Target, a family 25 glycosyl hydrolase from Veillonellaceae: MNVIDLSDWNENVDWSRFIDHGIGGVIVKISEGRTLSELFAKNIAGAAARGLPWGVYCFSHAQTTERAKEEAQTVIDALDTLGYGTPDLGIWLDIEAPEVVGQNADDVTAICSAFISACNAAGYSAGIYASLSTLTDCINVNDLADYVPYWCAQYAEKCDFLDYYPDNRLTGWQCTDSYIIDGNTYDLSVWY

Starting binder, a 64-residue minibinder: QSFEEIRERVKRNYEELKNNPDVDPEILEKAEAFLESDDDDSDKWEEIFLALVQQKLKILAKNR

Structure prediction before any mutation:
């Protein structure tokens, strides 16, 4: 299934053009740190109105497990307030901010675990979005729970995630940041 | 979502907020007018729904 991700940079979304280009779902930026994205509710409501499966991602700035729990609570509160129920395509912690990935791997791993556990305690499934190099170099993937799903970015002919982590769950592969729909550029993922 | 689903979401959110003094009264008035109408424009109903959701998020952020 082809999935795109949306943020506040994707203004004036034309949902029919996504469907015509074979997009089967969307991942919507819901927050950055503890701040909700301006368009998150509009984008989720738009996808829901068209029966388009949707998920969310949080761009993390967490440098402690307490901050990671606060980021999770921001997501949980927003989803509860919006009232569409469980995201069809899950909740994704986006690990790429320099101050996050610059921490030692045990601290980044603890941050991921804290976010996921907080979401799970609220009844939501959650996973990790990161580049393959971030997953191999900055996160101790083998120390995370076996059920954690991964959305891996690797702009290549194939995704190598399962070569590194054959027993882990690859849910999505972000394969390009240069997918064009009507002259607009999107991140495209293969969703398994 | 069906028109009936979005209308029900507007109704629930309006009922939750209608007596809260921190909510913008203009938004409440607009929501009430739509709930009393037979307007079936999905885009207008979505706009009202999103306005009510933003009021709930503002209240939640204030109480943190």
């Amino acid at each position: 299934m082809n999935v795109i991700d949306l943020s506040d940079w994707n203004e004036n979304v034309d949902w029919s053009r996504f469907i015509d280009h074979g997009i089967g779902g969307v991942i919507v930026k819901i927050s950055e740190g503890r701040t909700l994205s301006e368009l998150f509710a509009k984008n989720i409501a738009g996808a829901a109105a068209r029966g388009l499966p949707w998920g969310v991602y949080c761009f993390s700035h967490a440098q402690t497990t307490e901050r990671a729990k606060e980021e999770a609570q921001t997501v949980i509160d927003a989803l509860d307030t919006l009232g569409y129920g469980t995201p069809d395509l899950g909740i994704w912690l986006d690990i790429e901010a320099p101050e996050v990935v610059g921490q030692n791997a045990d601290d980044v791993t603890a941050i991921c675990s804290a976010f996921i556990s907080a979401c799970n305690a609220a009844g939501y499934s959650a996973g990790i979005y990161a580049s393959l190099s971030t997953l191999t170099d900055c996160i101790n993937v083998n120390d995370l729970a076996d059920y954690v799903p991964y959305w891996c970015a690797q702009y290549a002919e194939k995704c190598d995630f399962l070569d590194y982590y054959p027993d882990n769950r690859l849910t999505g592969w972000q394969c390009t940041d240069s997918y064009i729909i009507d002259g607009n550029t999107y991140d495209l993922s293969v969703w398994y | 979502q069906s028109f009936e689903e979005i209308r029900e979401r507007v109704k629930r959110n309006y009922e939750e907020l209608k007596n809260n003094p921190d909510v913008d009264p203009e938004i409440l008035e607009k929501a009430e007018a739509f709930l009393e109408s037979d307007d079936d424009d999905s885009d207008k109903w979505e706009e009202i729904f999103l306005a009510l959701v933003q009021q709930k998020l503002k209240i939640l952020a204030k109480n943190r």

The site spans target helix residues F40 to R50 and D77 to L82, with W15 and loop residues G51, G83 and Y84. The binder starts out meeting it mainly through helix 3, helped by Q1, R9 and R64. All structures and binding outcomes here are computed, and none has been measured. Each mutant is compared with the baseline, the best design so far.

Substituting Q to G at position 1, L to F at 57 and R to Q at 64 yields a far looser predicted binder, and the baseline stands. Q1 hydrogen-bonds to target A48, A49 and Y84, L57 rests against target L36, F40 and T81, and R64 pairs with target D77. The mutant cannot be placed reliably, perhaps because both ends of the interface are disturbed.

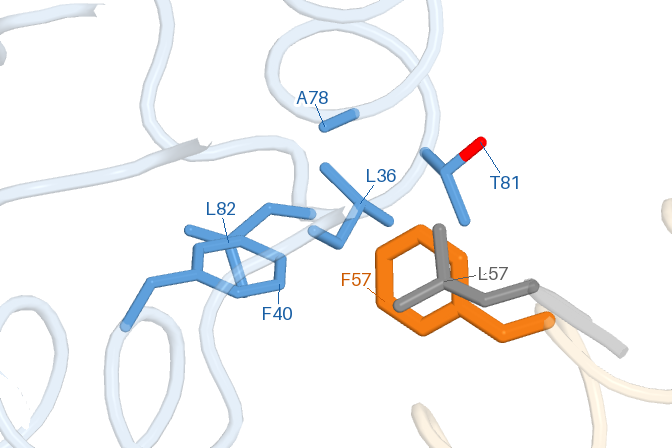
L to F at position 57 near target L36, F40 and T81, with the old side chain gray, the new one orange and the target blue. Only one of the repeated predictions is pictured each time, with dashes for its possible hydrogen bonds; only those that persist from model to model count as bonds in the text.

The mutant with E to K at position 46, F to Q at 49 and L to M at 60 is predicted to bind much less tightly and is dropped. The old residues touch target A45, L82/Y84 and D77, respectively. No dependable pose emerges, though glutamine plausibly suits the hydrophobic L82/Y84 patch poorly.

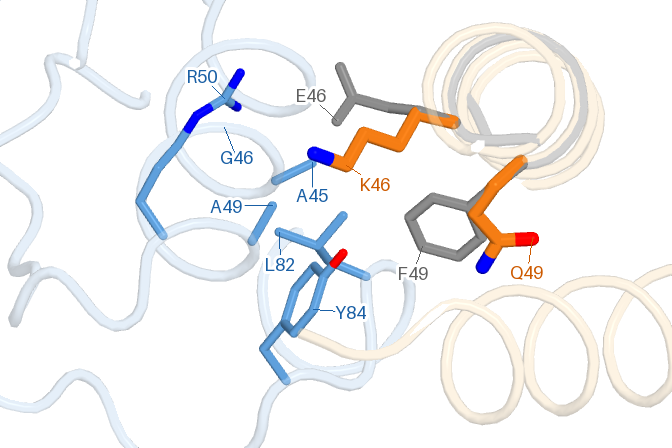
E to K at position 46 and F to Q at 49, overlaid on the baseline pose near target A45, R50, L82 and Y84.

Combining R to L at position 9, E to K at 32 and F to M at 49 is a large predicted gain and sets a new baseline. L9 gives up arginine's hydrogen bond to target G83 but stays against Y84. M49 trades target L82 for A48 and A49, also keeping Y84, while position 32 remains outside the interface. The pose shifts: Q1 loses its hydrogen bonds, and binder N13 gains one to the target L82 backbone. Flexible, nonpolar side chains may settle better around Y84.

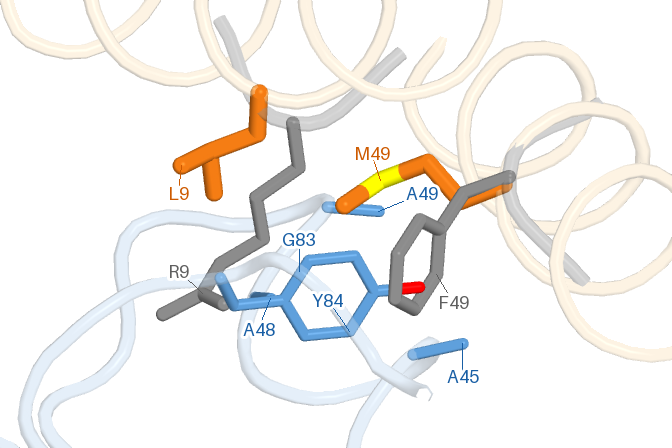
F to M at position 49 and R to L at 9, shown in the new pose near target A48, A49 and Y84.

With S to A at position 2, S to V at 42 and V to A at 53, the binder is expected to bind far less strongly, so the baseline holds. Position 2 makes no lasting contact. V42 loses serine's hydrogen bond to the target A49 backbone but lies against A49 and R50. A53 scarcely reaches target L82 and Y84, probably leaving a gap that valine fills.

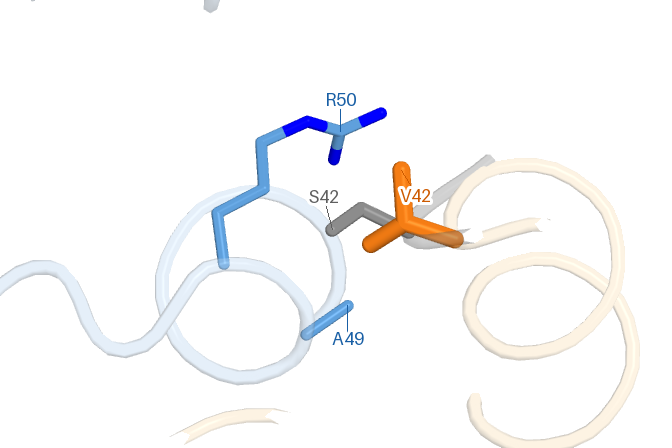
S to V at position 42 beside target A49 and R50.

Carrying E to A at position 29, E to D at 36 and N to H at 63, the binder should attach about as firmly, by prediction. None of these positions steadily touches the target, before or after, and the substitutions are not kept.

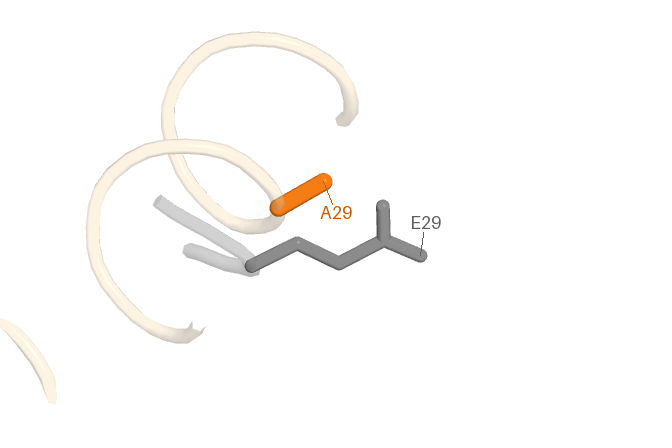
E to A at position 29, with no target residue close enough to draw.

All told, I to M at position 6, L to I at 9 and E to M at 46 make predicted binding much weaker and are discarded. M6 leaves target A49 and only grazes Y84, which I9 still contacts. M46 keeps target A45 but loses G46 and glutamate's salt bridge to R50. The pose shifts and binder D43 also loses R50, so forfeited charge pairing is a likely contributor.

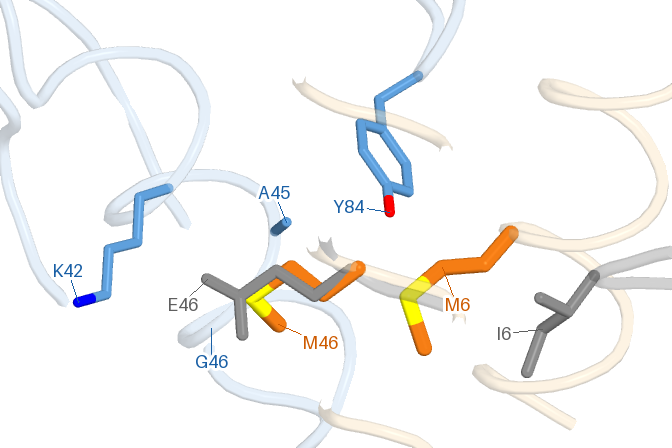
E to M at position 46 and I to M at 6, shown in the new pose near target A45, G46 and Y84.

Substituting E to T at position 5, W to L at 45 and L to A at 60 yields a tighter predicted binder, the next baseline. L45 sits against target A49, which tryptophan only brushes, suggesting a better fit for the smaller side chain. A60 largely withdraws from target T81, and position 5 stays clear of the target. The gain comes even though N13 loses its hydrogen bond and M49 leaves target A48 and A49.

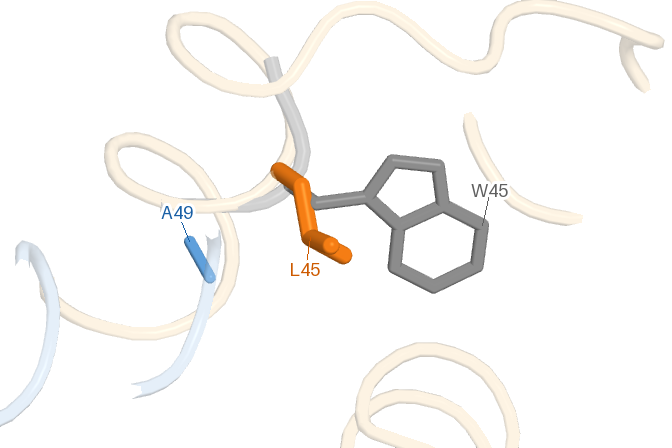
W to L at position 45 beside target A49.

The mutant with D to H at position 43, L to S at 57 and A to N at 60 is predicted to bind far less tightly and is set aside. Its placement is uncertain. D43 pairs with target R50 and L57 covers target F40 and T81, whereas A60 hardly touches T81. Losing an acid and a hydrophobic anchor together could explain the result.

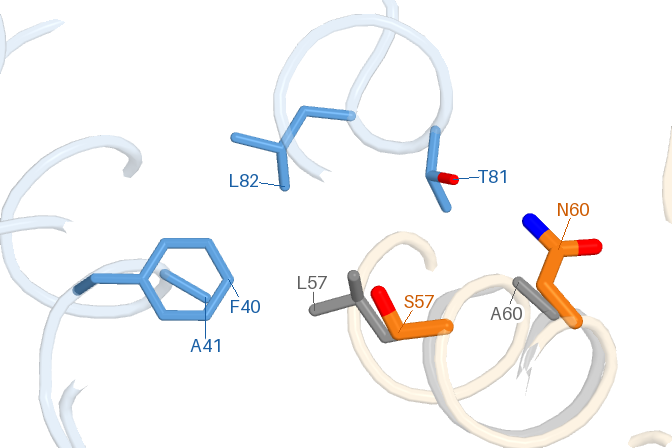
L to S at position 57 and A to N at 60, overlaid on the baseline pose near target F40 and T81.

Combining S to E at position 42, E to M at 46 and K to M at 56 is a large predicted loss, leaving the baseline unchanged. No trustworthy pose is found. Methionine can replace neither E46's salt bridge to target R50 nor K56's side-chain hydrogen bonding at the target T81 backbone. An acid at 42, where serine touches R50, apparently does not compensate.

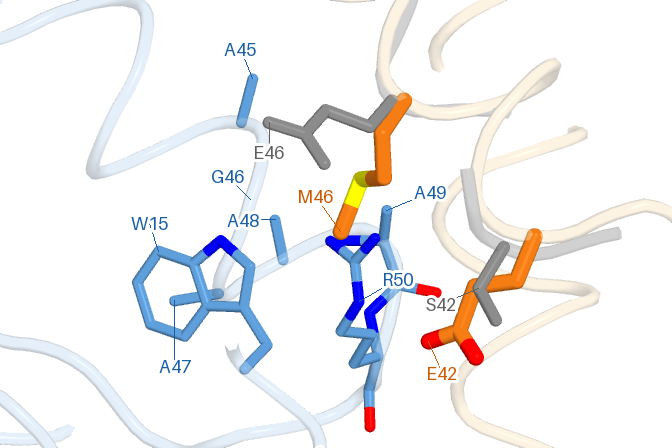
E to M at position 46 and S to E at 42, overlaid on the baseline pose near target A45, G46 and R50.

With S to A at position 2, I to A at 6 and S to V at 42, the binder is expected to bind more strongly and becomes the baseline. A2 skims target R50 and G51, A6 keeps target A49 while releasing A48, and V42 adds target A49 to its R50 contact. Binder E46 also reaches A49, and N13 regains its hydrogen bond. Less bulk at 6 may let the helices sit closer. The substitutions at 2 and 42 fared badly alongside V to A at 53, which now looks the likelier culprit, although the backgrounds differ.

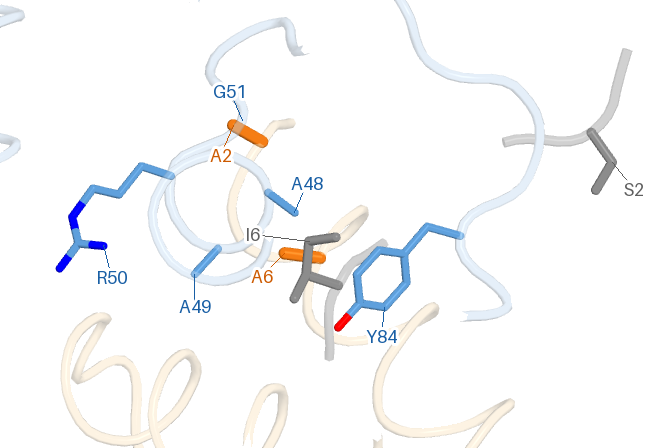
I to A at position 6 and S to A at 2 near target A48, A49, R50 and G51.

Carrying E to A at position 29, E to D at 36 and K to R at 58, the binder attaches with about equal predicted firmness. Old and new residues alike lie outside the interface, and the baseline stays.

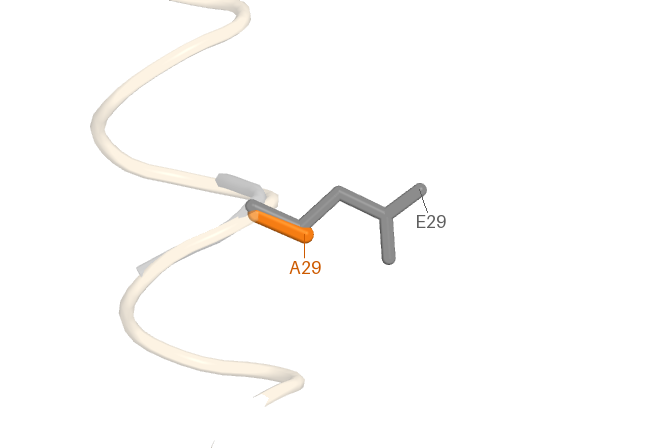
E to A at position 29, with no target residue within drawing range.

All told, A to N at position 2, E to R at 46 and A to K at 60 weaken predicted binding sharply and are not adopted. The alanines touch the target only lightly, while E46 lies across target A45, G46 and A49 and pairs with R50. The mutant has no reliable pose, but arginine at 46 would presumably repel R50.

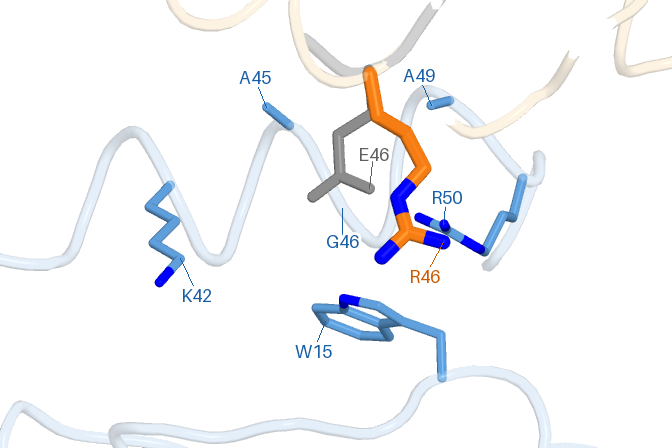
E to R at position 46, overlaid on the baseline pose near target A45, G46, A49 and R50.

Substituting A to G at position 2, N to Y at 13 and E to D at 46 yields a much looser predicted binder, which is dropped. G2 loses its light contacts, while Y13 keeps the hydrogen bond to target L82 and leans on that residue. D46 still pairs with target R50 but no longer covers A45 and G46, and binder V53 leaves target Y84. Glutamate's length may matter as well as its charge.

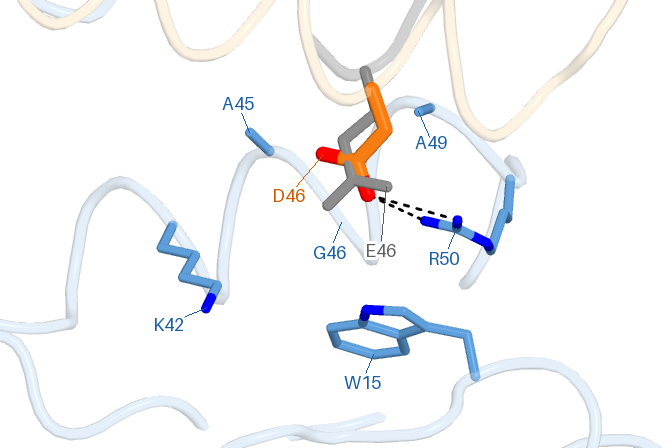
E to D at position 46 near target A45, G46, A49 and R50.

The mutant with Q to G at position 1, L to R at 9 and R to Q at 64 is predicted to bind less tightly and is not kept. Position 1 is out of contact either way. R9 retains target Y84, hydrogen-bonds to its backbone and reaches W54 and D88. However, Q64 loses the salt bridge to target D77, and binder A6, V42 and E46 all leave target A49. These losses seem to outweigh the new contacts.

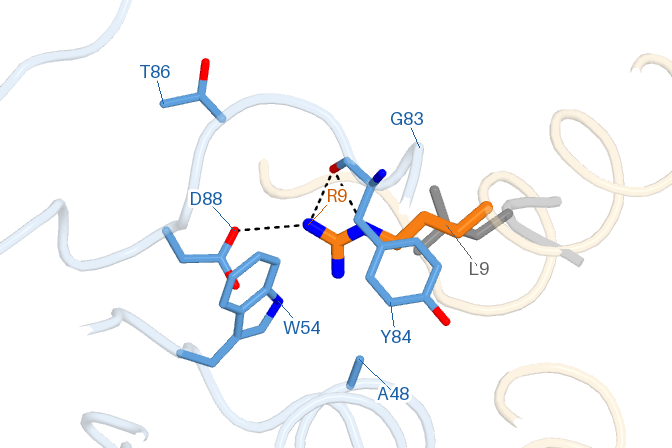
L to R at position 9 near target W54, Y84 and D88.

Combining E to A at position 46, L to Y at 50 and V to I at 53 is a predicted loss, and the baseline remains. Y50 keeps leucine's contacts with target A41 and K42, and I53 keeps valine's with target L82 and Y84. Alanine at 46 loses the salt bridge to target R50 and hardly reaches the surface, making it the likeliest cause.

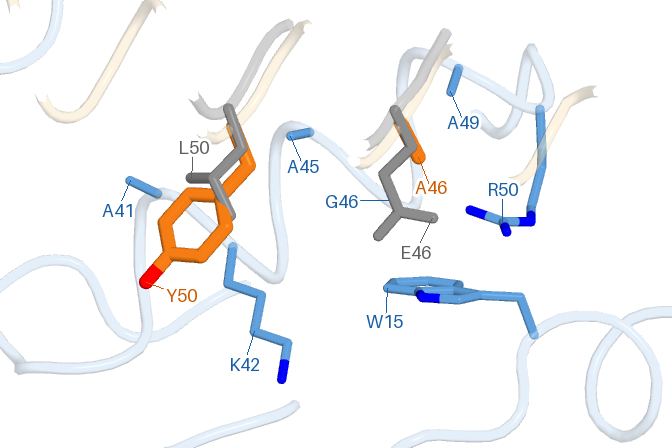
E to A at position 46 and L to Y at 50 near target A41, K42, A45 and R50.

With A to I at position 6, L to W at 45 and M to I at 49, the binder is expected to bind less strongly, so these are discarded too. I6 still touches target A49, but W45 does not. I49 keeps only target Y84, losing A45, A48 and A49, and binder N13 loses its hydrogen bond. Unbranched methionine may spread better over these alanines.

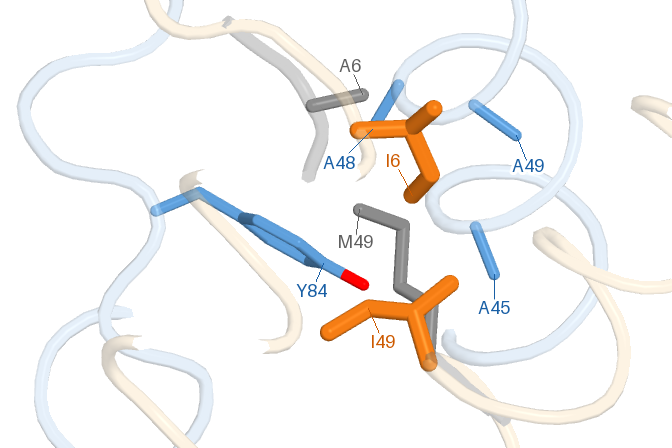
M to I at position 49 and A to I at 6 near target A45, A48, A49 and Y84.

The best design, predicted to bind far better than the start: QAFETARELVKRNYEELKNNPDVDPEILEKAKAFLESDDDDVDKLEEIMLALVQQKLKIAAKNR

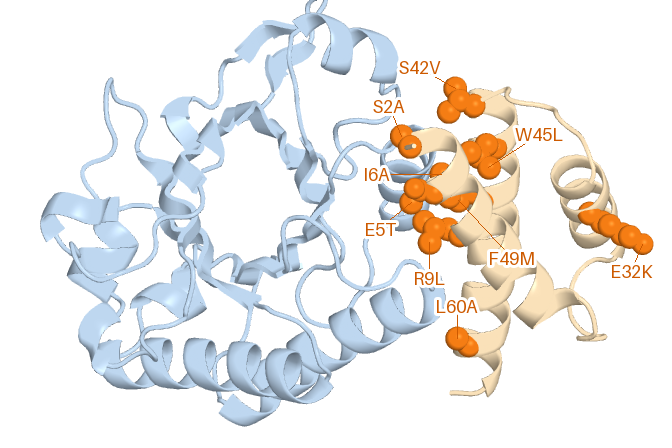
The final complex, with the target pale blue, the binder pale orange and side chains that differ from the start as orange spheres.

No substitution is tested alone, so individual preferences are inferences. The predictions favor nonpolar cover over target A49 and its neighbors, from binder A6, V42, L45 and M49. They also favor aliphatic side chains along the rest of the site: binder L9 and V53 at target Y84, L50 at target A41 and K42, and L57 at target F40 and T81.

Among polar contacts, the predictions favor acids facing target R50, namely binder D43 and especially E46, since every mutant replacing that glutamate fares worse. Binder R64 pairs with target D77, while N13 and K56 hydrogen-bond to the target backbone at L82 and T81. The models argue against neutral, basic or shortened side chains at 46, alanine at 53, tryptophan at 45, polar residues at 49 or 57, and phenylalanine at 57. The substitutions tried at 29, 36, 58 and 63 make little predicted difference.